Scientist: The target is an archaeal PRC-barrel domain-containing protein, possibly just one domain of it: MTDMRSDELRSRPVILPDGRVLGMVHDAIVDVESTSITHLFVTSPPPQIVEDSIHIAIPWRWVRSIGDVVVLRWFPQTPIPKSR

The starting binder is an antibody Fv: VH: QVQLQQSGPELVRPGVSVKISCKGSGHTFTGYTMHWVRQSHVKSLEWIGVIYPFDGVANYNQRFKGKATMTVDKSSSTAYLELARLTSEDSAIYYCSRSRFLAISLFAYWGQGTTLTVSS VL: DIMLTQSPLSLPVSLGDQASISCRSSQGYSAELLSLLLEWYLQKPGQSPKLLIYKASNRASGVPDRFSGSGSGTDFILKISRVEAEDLGVYYCFQALPDSSTFGGGTKLEIK

Backbone model:
Amino acid sequence: MTDMRSDELRSRPVILPDGRVLGMVHDAIVDVESTSITHLFVTSPPPQIVEDSIHIAIPWRWVRSIGDVVVLRWFPQTPIPKSR
Amino acid sequence: QVQLQQSGPELVRPGVSVKISCKGSGHTFTGYTMHWVRQSHVKSLEWIGVIYPFDGVANYNQRFKGKATMTVDKSSSTAYLELARLTSEDSAIYYCSRSRFLAISLFAYWGQGTTLTVSS
Amino acid sequence: DIMLTQSPLSLPVSLGDQASISCRSSQGYSAELLSLLLEWYLQKPGQSPKLLIYKASNRASGVPDRFSGSGSGTDFILKISRVEAEDLGVYYCFQALPDSSTFGGGTKLEIK
Repeated sequence: MTDMRSDELRSRPVILPDGRVLGMVHDAIVDVESTSITHLFVTSPPPQIVEDSIHIAIPWRWVRSIGDVVVLRWFPQTPIPKSR
Repeated sequence: QVQLQQSGPELVRPGVSVKISCKGSGHTFTGYTMHWVRQSHVKSLEWIGVIYPFDGVANYNQRFKGKATMTVDKSSSTAYLELARLTSEDSAIYYCSRSRFLAISLFAYWGQGTTLTVSS
Repeated sequence: DIMLTQSPLSLPVSLGDQASISCRSSQGYSAELLSLLLEWYLQKPGQSPKLLIYKASNRASGVPDRFSGSGSGTDFILKISRVEAEDLGVYYCFQALPDSSTFGGGTKLEIK
């Protein structure tokens, strides 16, 4: 996905494989050297999906498709727990 | 109590390799990311890289590419840091630290550290 | 690569003083993103680093409210409103980009 500009993804909803909304893309993280997107940054995800709603970075390799929304091919068992 | 247990101190000669281990909690090991950080008196804290235990993918600080190799063994809930072609500048305390899976750093849990001394 | 430059490198204080520590980034990603990824750590002698501040201004659990973080863009500040003996040690800023995280060089807070 090397020709997608990072600002084109801002504010698109991120959809889990089970259909739940993880949140909105805050930003795409781009490796300057390769110009490839490496991660999607999502702030304040629902606490039912990520405990304490801490921000997360989704590896680009987990993206299944991009349209009006971003659909993930895979996501770990929810909720992603507090460190305990 | 201790969530991350690192292997003991290492004293090695220049030019060899060493492999440091970091054993984490068993049933939740793939639910976290593992980071490696080193600390020396000269350069303070340096981030070495991150490994994702779920899929085994690692990403390295550019300064450590070719020097460091991170791997995981899910069956033993253990992360490994291998350091190659050691010089005295690699003498440091090496820490593993974990963050929640996909979470951007929040190094709340650190291993006890592994002291590496590379003597001439 | 993002470089973090801390100043001062050493900050001598008297107990009860206010202290300010600066962290400046060289760039690499949007200033808004850096503000969300900027963290502060305190390392006391013989201990591993301990998280104080995340997202530039949010205190971690159990951190006294005399610690405050601020800043945006490329310039970030950690303030201690009234230094206590337990606050002495080395402070590090840290930018938490998932594949290219970076520590600042550290600021030693010490007694005059």

Where do they meet?

Colleague: The structures are computer models, and every effect on binding is predicted from them rather than measured. Numbering runs sequentially along each chain, with no antibody scheme applied.

Heavy-chain CDR-H3 lies along target residues I54 to P59, where heavy-chain L102 forms a backbone hydrogen bond with target A57. Heavy-chain CDR-H2 meets target H39, R61, W62 and W74, while the light-chain loops cover a strand surface that includes target I29, H39 and F41.

Scientist: What does heavy-chain F54S + light-chain D99Y do?

Colleague: Predicted affinity falls. Heavy-chain F54 starts against target W62 and W74, and light-chain D99 against target H39. The mutant has no reliable pose, so its contacts are unknown. Serine may cover the tryptophans poorly, or tyrosine may crowd the histidine.

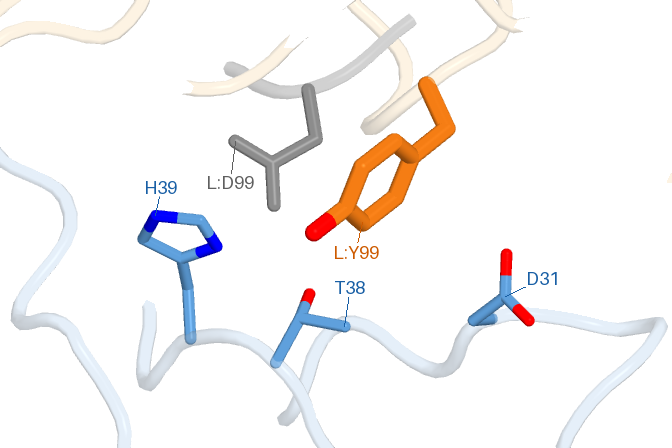
Light-chain D99Y is overlaid on the earlier pose near target T38 and H39, with the old side chain gray, the new one orange and target residues blue. Only one of the repeated predictions is pictured each time, with dashes for its possible hydrogen bonds; the description keeps to bonds found in a majority of the models.

Scientist: And heavy-chain I104R + light-chain L33F?

Colleague: That mutant ranks lower than the start. Both original residues touch target F41, and heavy-chain I104 also meets target H55 and A57. The new placement is uncertain, but a charge and a larger ring may be hard to accommodate around the same phenylalanine.

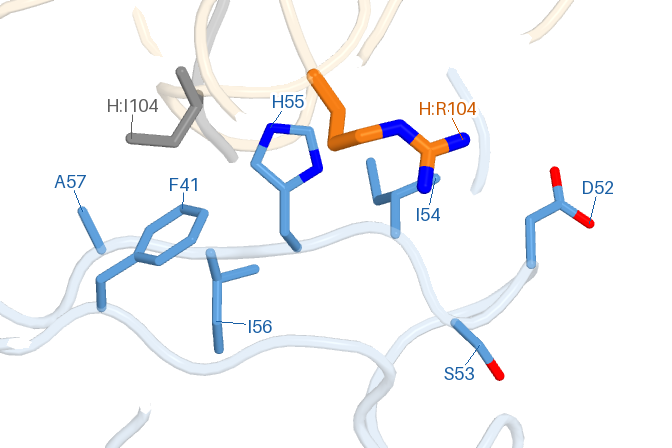
Heavy-chain I104R is superimposed on the earlier pose beside target F41, H55 and A57.

Scientist: How about heavy-chain R100V + light-chain L36Y?

Colleague: The pair is predicted to be neutral, so the starting design stays. Heavy-chain R100 forms a salt bridge with target D52 and hydrogen bonds to the backbone of target E51, I80 and P81. Valine gives these up but still rests against target I54 and K82, and reaches S83. Light-chain Y36 keeps target F41 and adds a hydrogen bond to the backbone of target H55. A gain may offset a loss, or both may matter little.

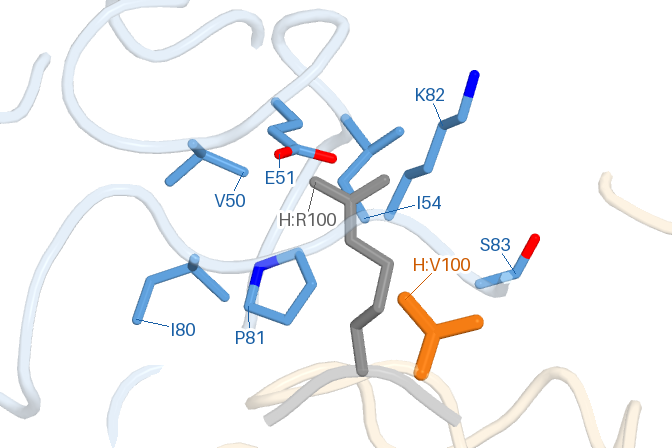
Heavy-chain R100V is shown among target E51, I54, K82 and S83.

Scientist: What happens with heavy-chain F54I + light-chain L97Y?

Colleague: Computed binding goes down. Isoleucine removes the ring lying against target W62 and W74, while tyrosine adds bulk where light-chain L97 only grazes target I29. Without a dependable pose, I cannot say which is responsible.

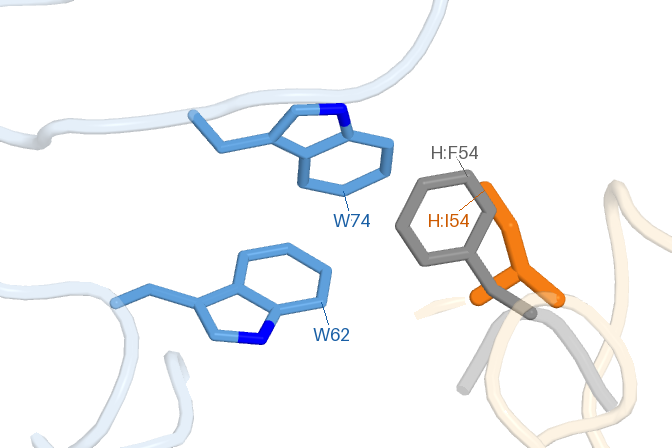
Heavy-chain F54I is laid onto the earlier pose next to target W62 and W74.

Scientist: And heavy-chain L102D + light-chain P98Y?

Colleague: It is predicted to be deleterious. Heavy-chain L102 nestles among target I56, P59, W62 and F75, and light-chain P98 fits against target I29, H39 and A57. The mutant cannot be placed confidently. Burying a carboxylate among nonpolar groups is probably costly, though replacing a compact, rigid proline could also hurt.

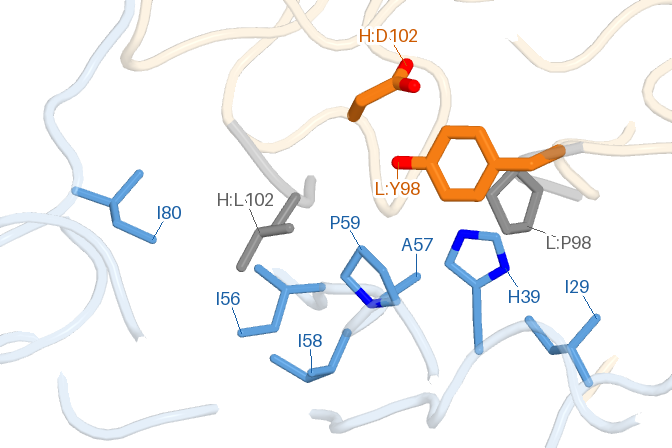
Heavy-chain L102D + light-chain P98Y are overlaid on the earlier pose with target I29, H39, I56, A57 and P59.

Scientist: What about heavy-chain F54V + light-chain S30R?

Colleague: Predicted affinity rises, making this the best design so far. Heavy-chain V54 keeps target W74 but loses W62 in this model. Light-chain S30 only brushes target D27, whereas the longer arginine donates a hydrogen bond to the backbone of target A28. Its charge may also suit the nearby aspartate, though neither mutation can be credited alone. Both carry forward.

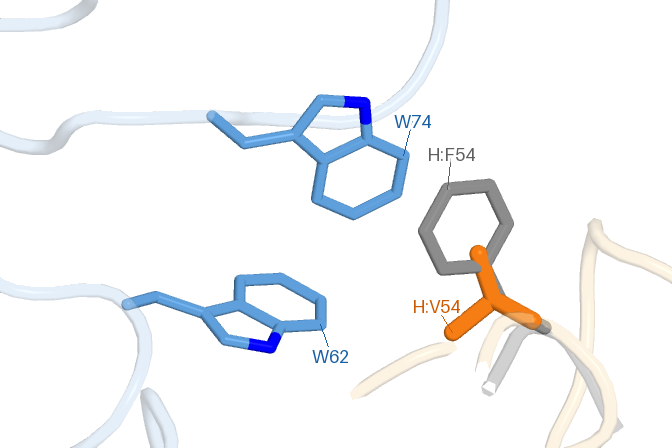
Heavy-chain F54V appears beside target W62 and W74.

Scientist: What does heavy-chain Y52N do on that background?

Colleague: The modelled interface deteriorates sharply. Heavy-chain Y52 hydrogen-bonds to target H39 and leans on target P59. No trustworthy pose emerges with asparagine, which can form hydrogen bonds but probably lacks the reach and broad ring needed to do both jobs.

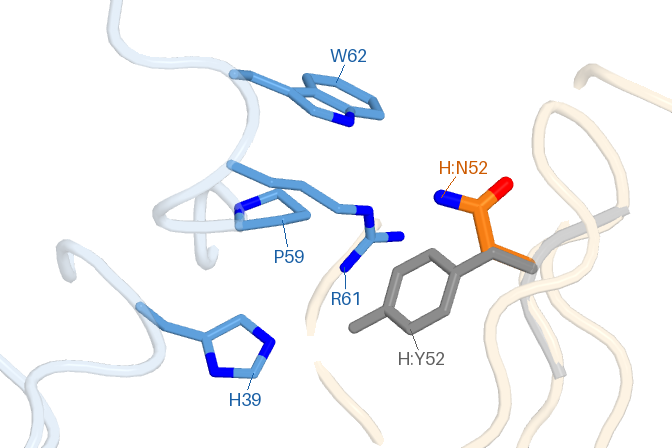
Heavy-chain Y52N is placed on the earlier pose near target H39 and P59.

Scientist: And heavy-chain A108D + light-chain D99T?

Colleague: This mutant ranks higher, and both mutations are kept. Heavy-chain A108 has no lasting target contact, but aspartate forms a hydrogen bond with target S83. Light-chain D99T trades a hydrogen bond to target T38 for packing against it. The benefit could come from holding the target's C-terminal tail, from the uncharged threonine, or from both.

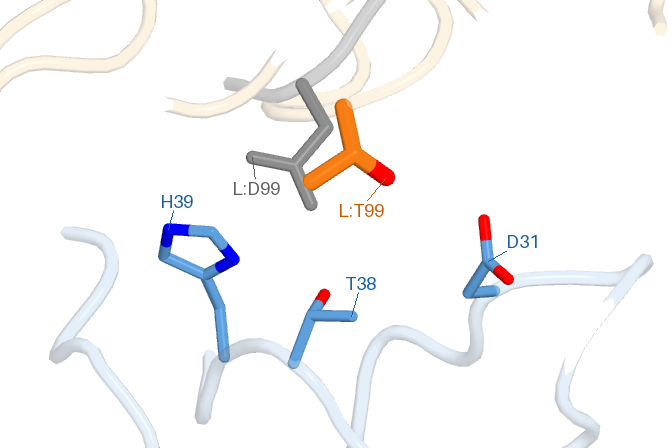
Light-chain D99T is shown with target D31, T38 and H39.

Scientist: How does heavy-chain R100W fare?

Colleague: Computed binding is essentially unchanged, and arginine stays. It hydrogen-bonds to the backbone of target E51 and P81 and lies against target I54, K82 and S83, while tryptophan merely skims I54. Those contacts seem to be worth less than they look, perhaps because water competes for the polar groups.

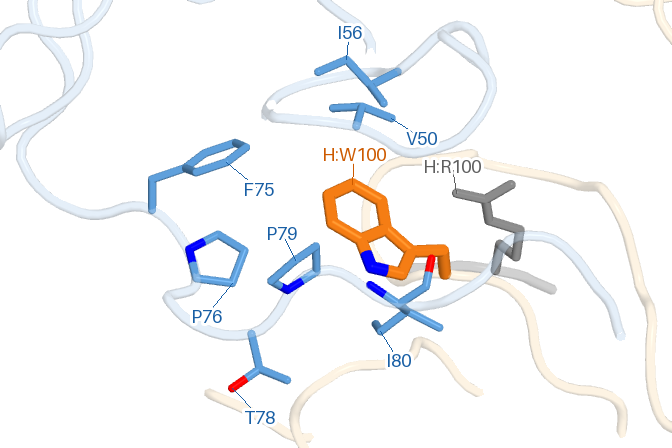
Heavy-chain R100W is drawn with target V50, I56, F75 and I80.

Scientist: And its neighbour, heavy-chain F101L?

Colleague: The modelled interface improves, so leucine joins the best design so far. Phenylalanine touches target W62, P76 and I80, and leucine retains only W62 here. However, heavy-chain Y32 and R100 now pack against target P81, and heavy-chain L102 reaches target I58. The smaller hydrophobic side chain may let the surrounding loops settle closer.

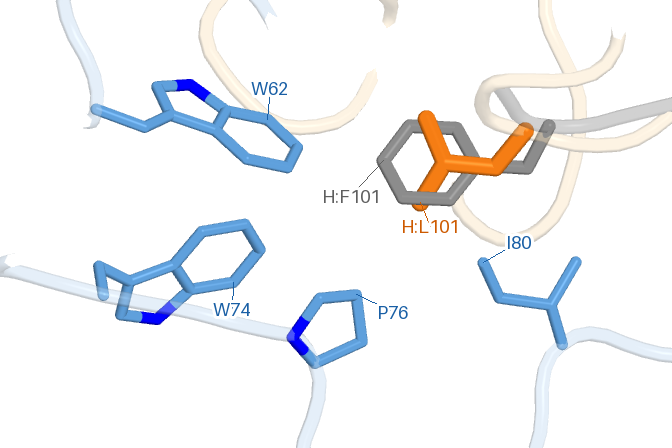
Heavy-chain F101L is shown among target W62, W74, P76 and I80.

Scientist: What comes of heavy-chain G26E + heavy-chain S105G?

Colleague: The pair is predicted to be beneficial and carries forward. Neither position touches the target consistently, before or after, so direct contacts do not explain it. Elsewhere, heavy-chain R98 gains a hydrogen bond to the backbone of target R84, light-chain R30 gains one to target S6, and heavy-chain R100 loses a salt bridge with target D52. Glycine might let CDR-H3 adjust, but that is conjecture.

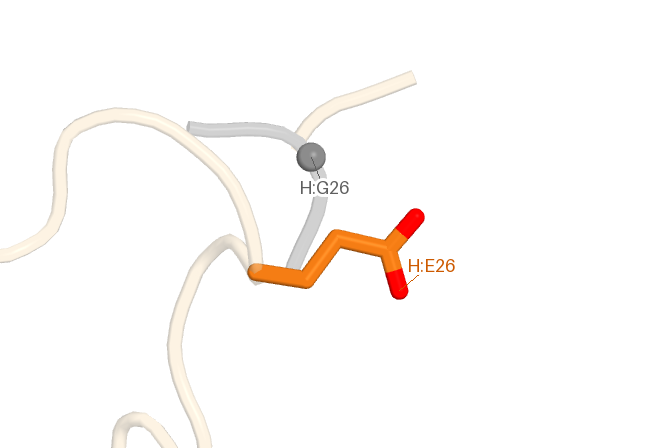
Heavy-chain G26E is shown with the old binder laid onto the new pose and no target residue near enough to draw.

Scientist: What about heavy-chain I104F + light-chain Y29F?

Colleague: Predicted affinity falls. Heavy-chain F104 keeps target F41, I56 and A57 but exchanges H55 for I29. Light-chain Y29F removes the hydroxyl, and the hydrogen bond to the backbone of target V30 disappears. Heavy-chain R98 and R100 also lose contacts with target R84 and S83, respectively, so the cost may be spread across the interface.

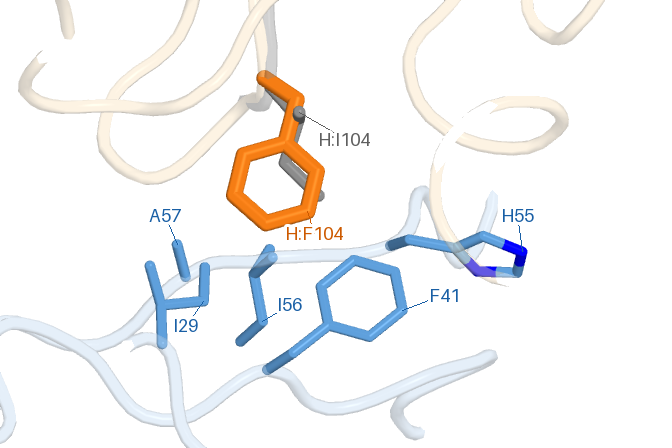
Heavy-chain I104F appears with target I29, F41, H55, I56 and A57.

Scientist: And heavy-chain V54F + light-chain R30T?

Colleague: It ranks lower than the best design so far. Heavy-chain V54 by now touches both target W62 and W74, and restoring phenylalanine adds target P76. Light-chain T30, however, loses arginine's salt bridge with target D27 and its hydrogen bonds to target S6 and the A28 backbone. Heavy-chain Y109 also replaces heavy-chain R98 at the target R84 backbone. Losing the arginine looks the likelier cause, though it is not isolated.

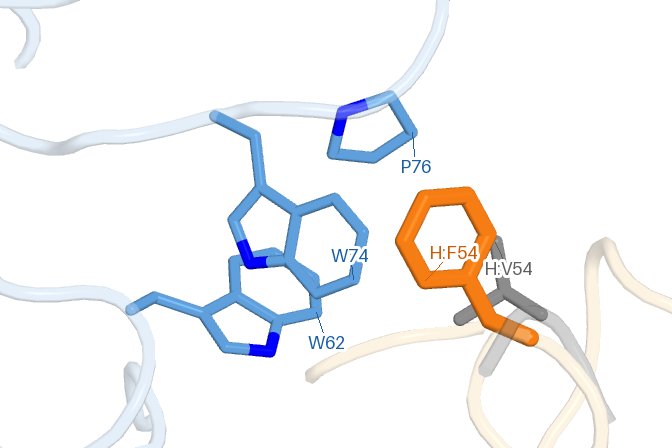
Heavy-chain V54F is drawn beside target W62, W74 and P76.

Scientist: What does light-chain Y29F + light-chain P98V give?

Colleague: Computed binding goes down. Valine touches target I29 and H39 as proline does, but light-chain F29 again lacks the bond to target V30. Heavy-chain I104 loses target H55 and light-chain T99 loses target T38, while heavy-chain Q62 gains target E33 and light-chain L36 gains target H55. Both mutants containing light-chain Y29F rank lower, which suggests, without proving, that the hydroxyl matters.

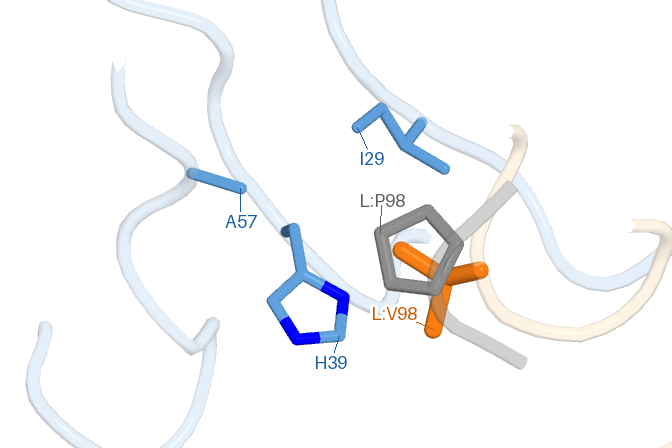
Light-chain P98V is shown against target I29, H39 and A57.

Scientist: How about heavy-chain L102K?

Colleague: Predicted affinity falls steeply. Leucine is surrounded by target I56, P59, W62, F75 and I80, with its backbone bonded to target A57. The lysine mutant has no reliable pose. Together with the earlier aspartate mutant, this suggests a hydrophobic pocket that tolerates neither charge.

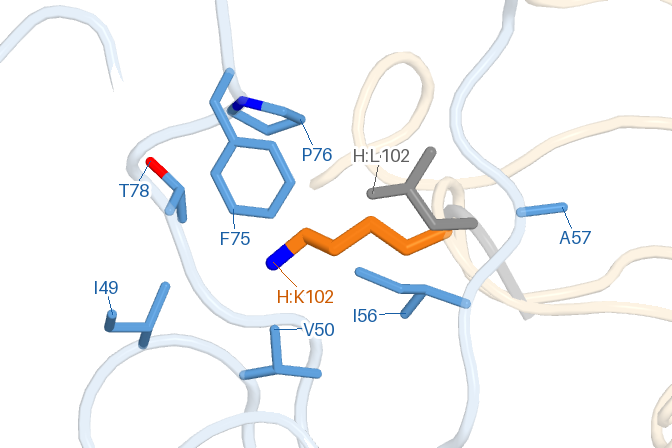
Heavy-chain L102K is superimposed on the earlier pose near target I56, A57 and F75.

Scientist: And heavy-chain A103I + light-chain L37Q?

Colleague: The modelled interface deteriorates. Heavy-chain A103 has only glancing contact with target I54 and H55, whereas isoleucine presses on target I54 and K82. Light-chain Q37 reaches target F41, which the leucine no longer steadily touches. But the pose shifts: light-chain L36 and K55 gain target H55, heavy-chain V54 loses target W62, and heavy-chain R98 and R100 lose their bonds to the backbone of target R84 and E51. Added bulk may be displacing the binder.

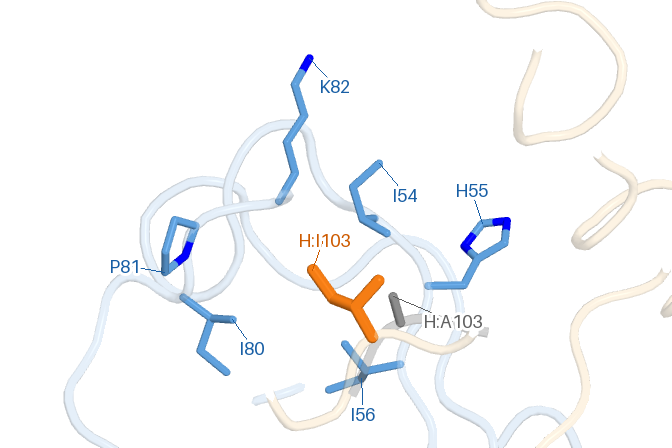
Heavy-chain A103I appears among target I54, H55 and K82.

Scientist: What happens with heavy-chain Y52D + heavy-chain D55Q?

Colleague: That pair is predicted to be deleterious. Heavy-chain D52 forms a salt bridge with target R61 in place of tyrosine's contacts with target H39 and P59. Heavy-chain Q55 still hydrogen-bonds to target W62, but its link to target R61 changes from a salt bridge to a hydrogen bond. Heavy-chain V54 also loses target W62, and heavy-chain L102 loses target P59. Relocating the charge apparently cannot repay the lost packing.

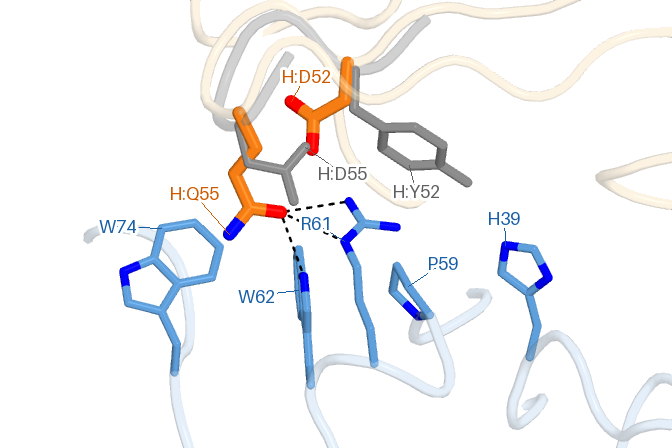
Heavy-chain Y52D + heavy-chain D55Q are shown with target H39, P59, R61 and W62.

Scientist: Which design is best overall?

Colleague: The one carrying heavy-chain G26E + F54V + F101L + S105G + A108D and light-chain S30R + D99T. It ranks far higher than the start, and its interface is predicted with confidence. Its sequence is: VH: QVQLQQSGPELVRPGVSVKISCKGSEHTFTGYTMHWVRQSHVKSLEWIGVIYPVDGVANYNQRFKGKATMTVDKSSSTAYLELARLTSEDSAIYYCSRSRLLAIGLFDYWGQGTTLTVSS VL: DIMLTQSPLSLPVSLGDQASISCRSSQGYRAELLSLLLEWYLQKPGQSPKLLIYKASNRASGVPDRFSGSGSGTDFILKISRVEAEDLGVYYCFQALPTSSTFGGGTKLEIK

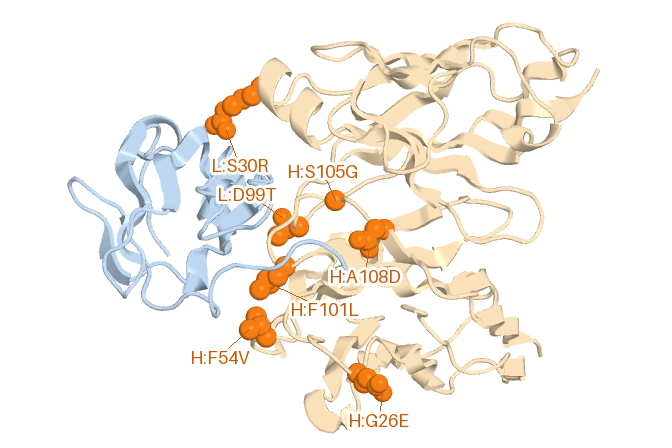
The whole final complex has the target in pale blue and the binder in pale orange, with side chains that differ from the start as orange spheres.

Scientist: So what does this target want from a binder?

Colleague: The predictions most clearly favor leucine at heavy-chain 102, in the hydrophobic pocket around target I56 and F75, and tyrosine at heavy-chain 52, spanning target H39 and P59. At heavy-chain 101, they prefer leucine to phenylalanine.

With less certainty, since the evidence comes from paired mutations, they favor aliphatic residues at heavy-chain 104 and light-chain 33 against target F41, and valine at heavy-chain 54 beside the target's tryptophans. Around that core they favor polar partners: light-chain Y29 for the target V30 backbone, light-chain R30 for target D27, light-chain T99 beside target T38, heavy-chain D55 for target R61 and heavy-chain D108 for target S83. Heavy-chain 100 appears tolerant despite its contacts.

They argue against charging the hydrophobic core, shortening heavy-chain Y52, or adding bulk that gains a local contact while shifting the whole pose.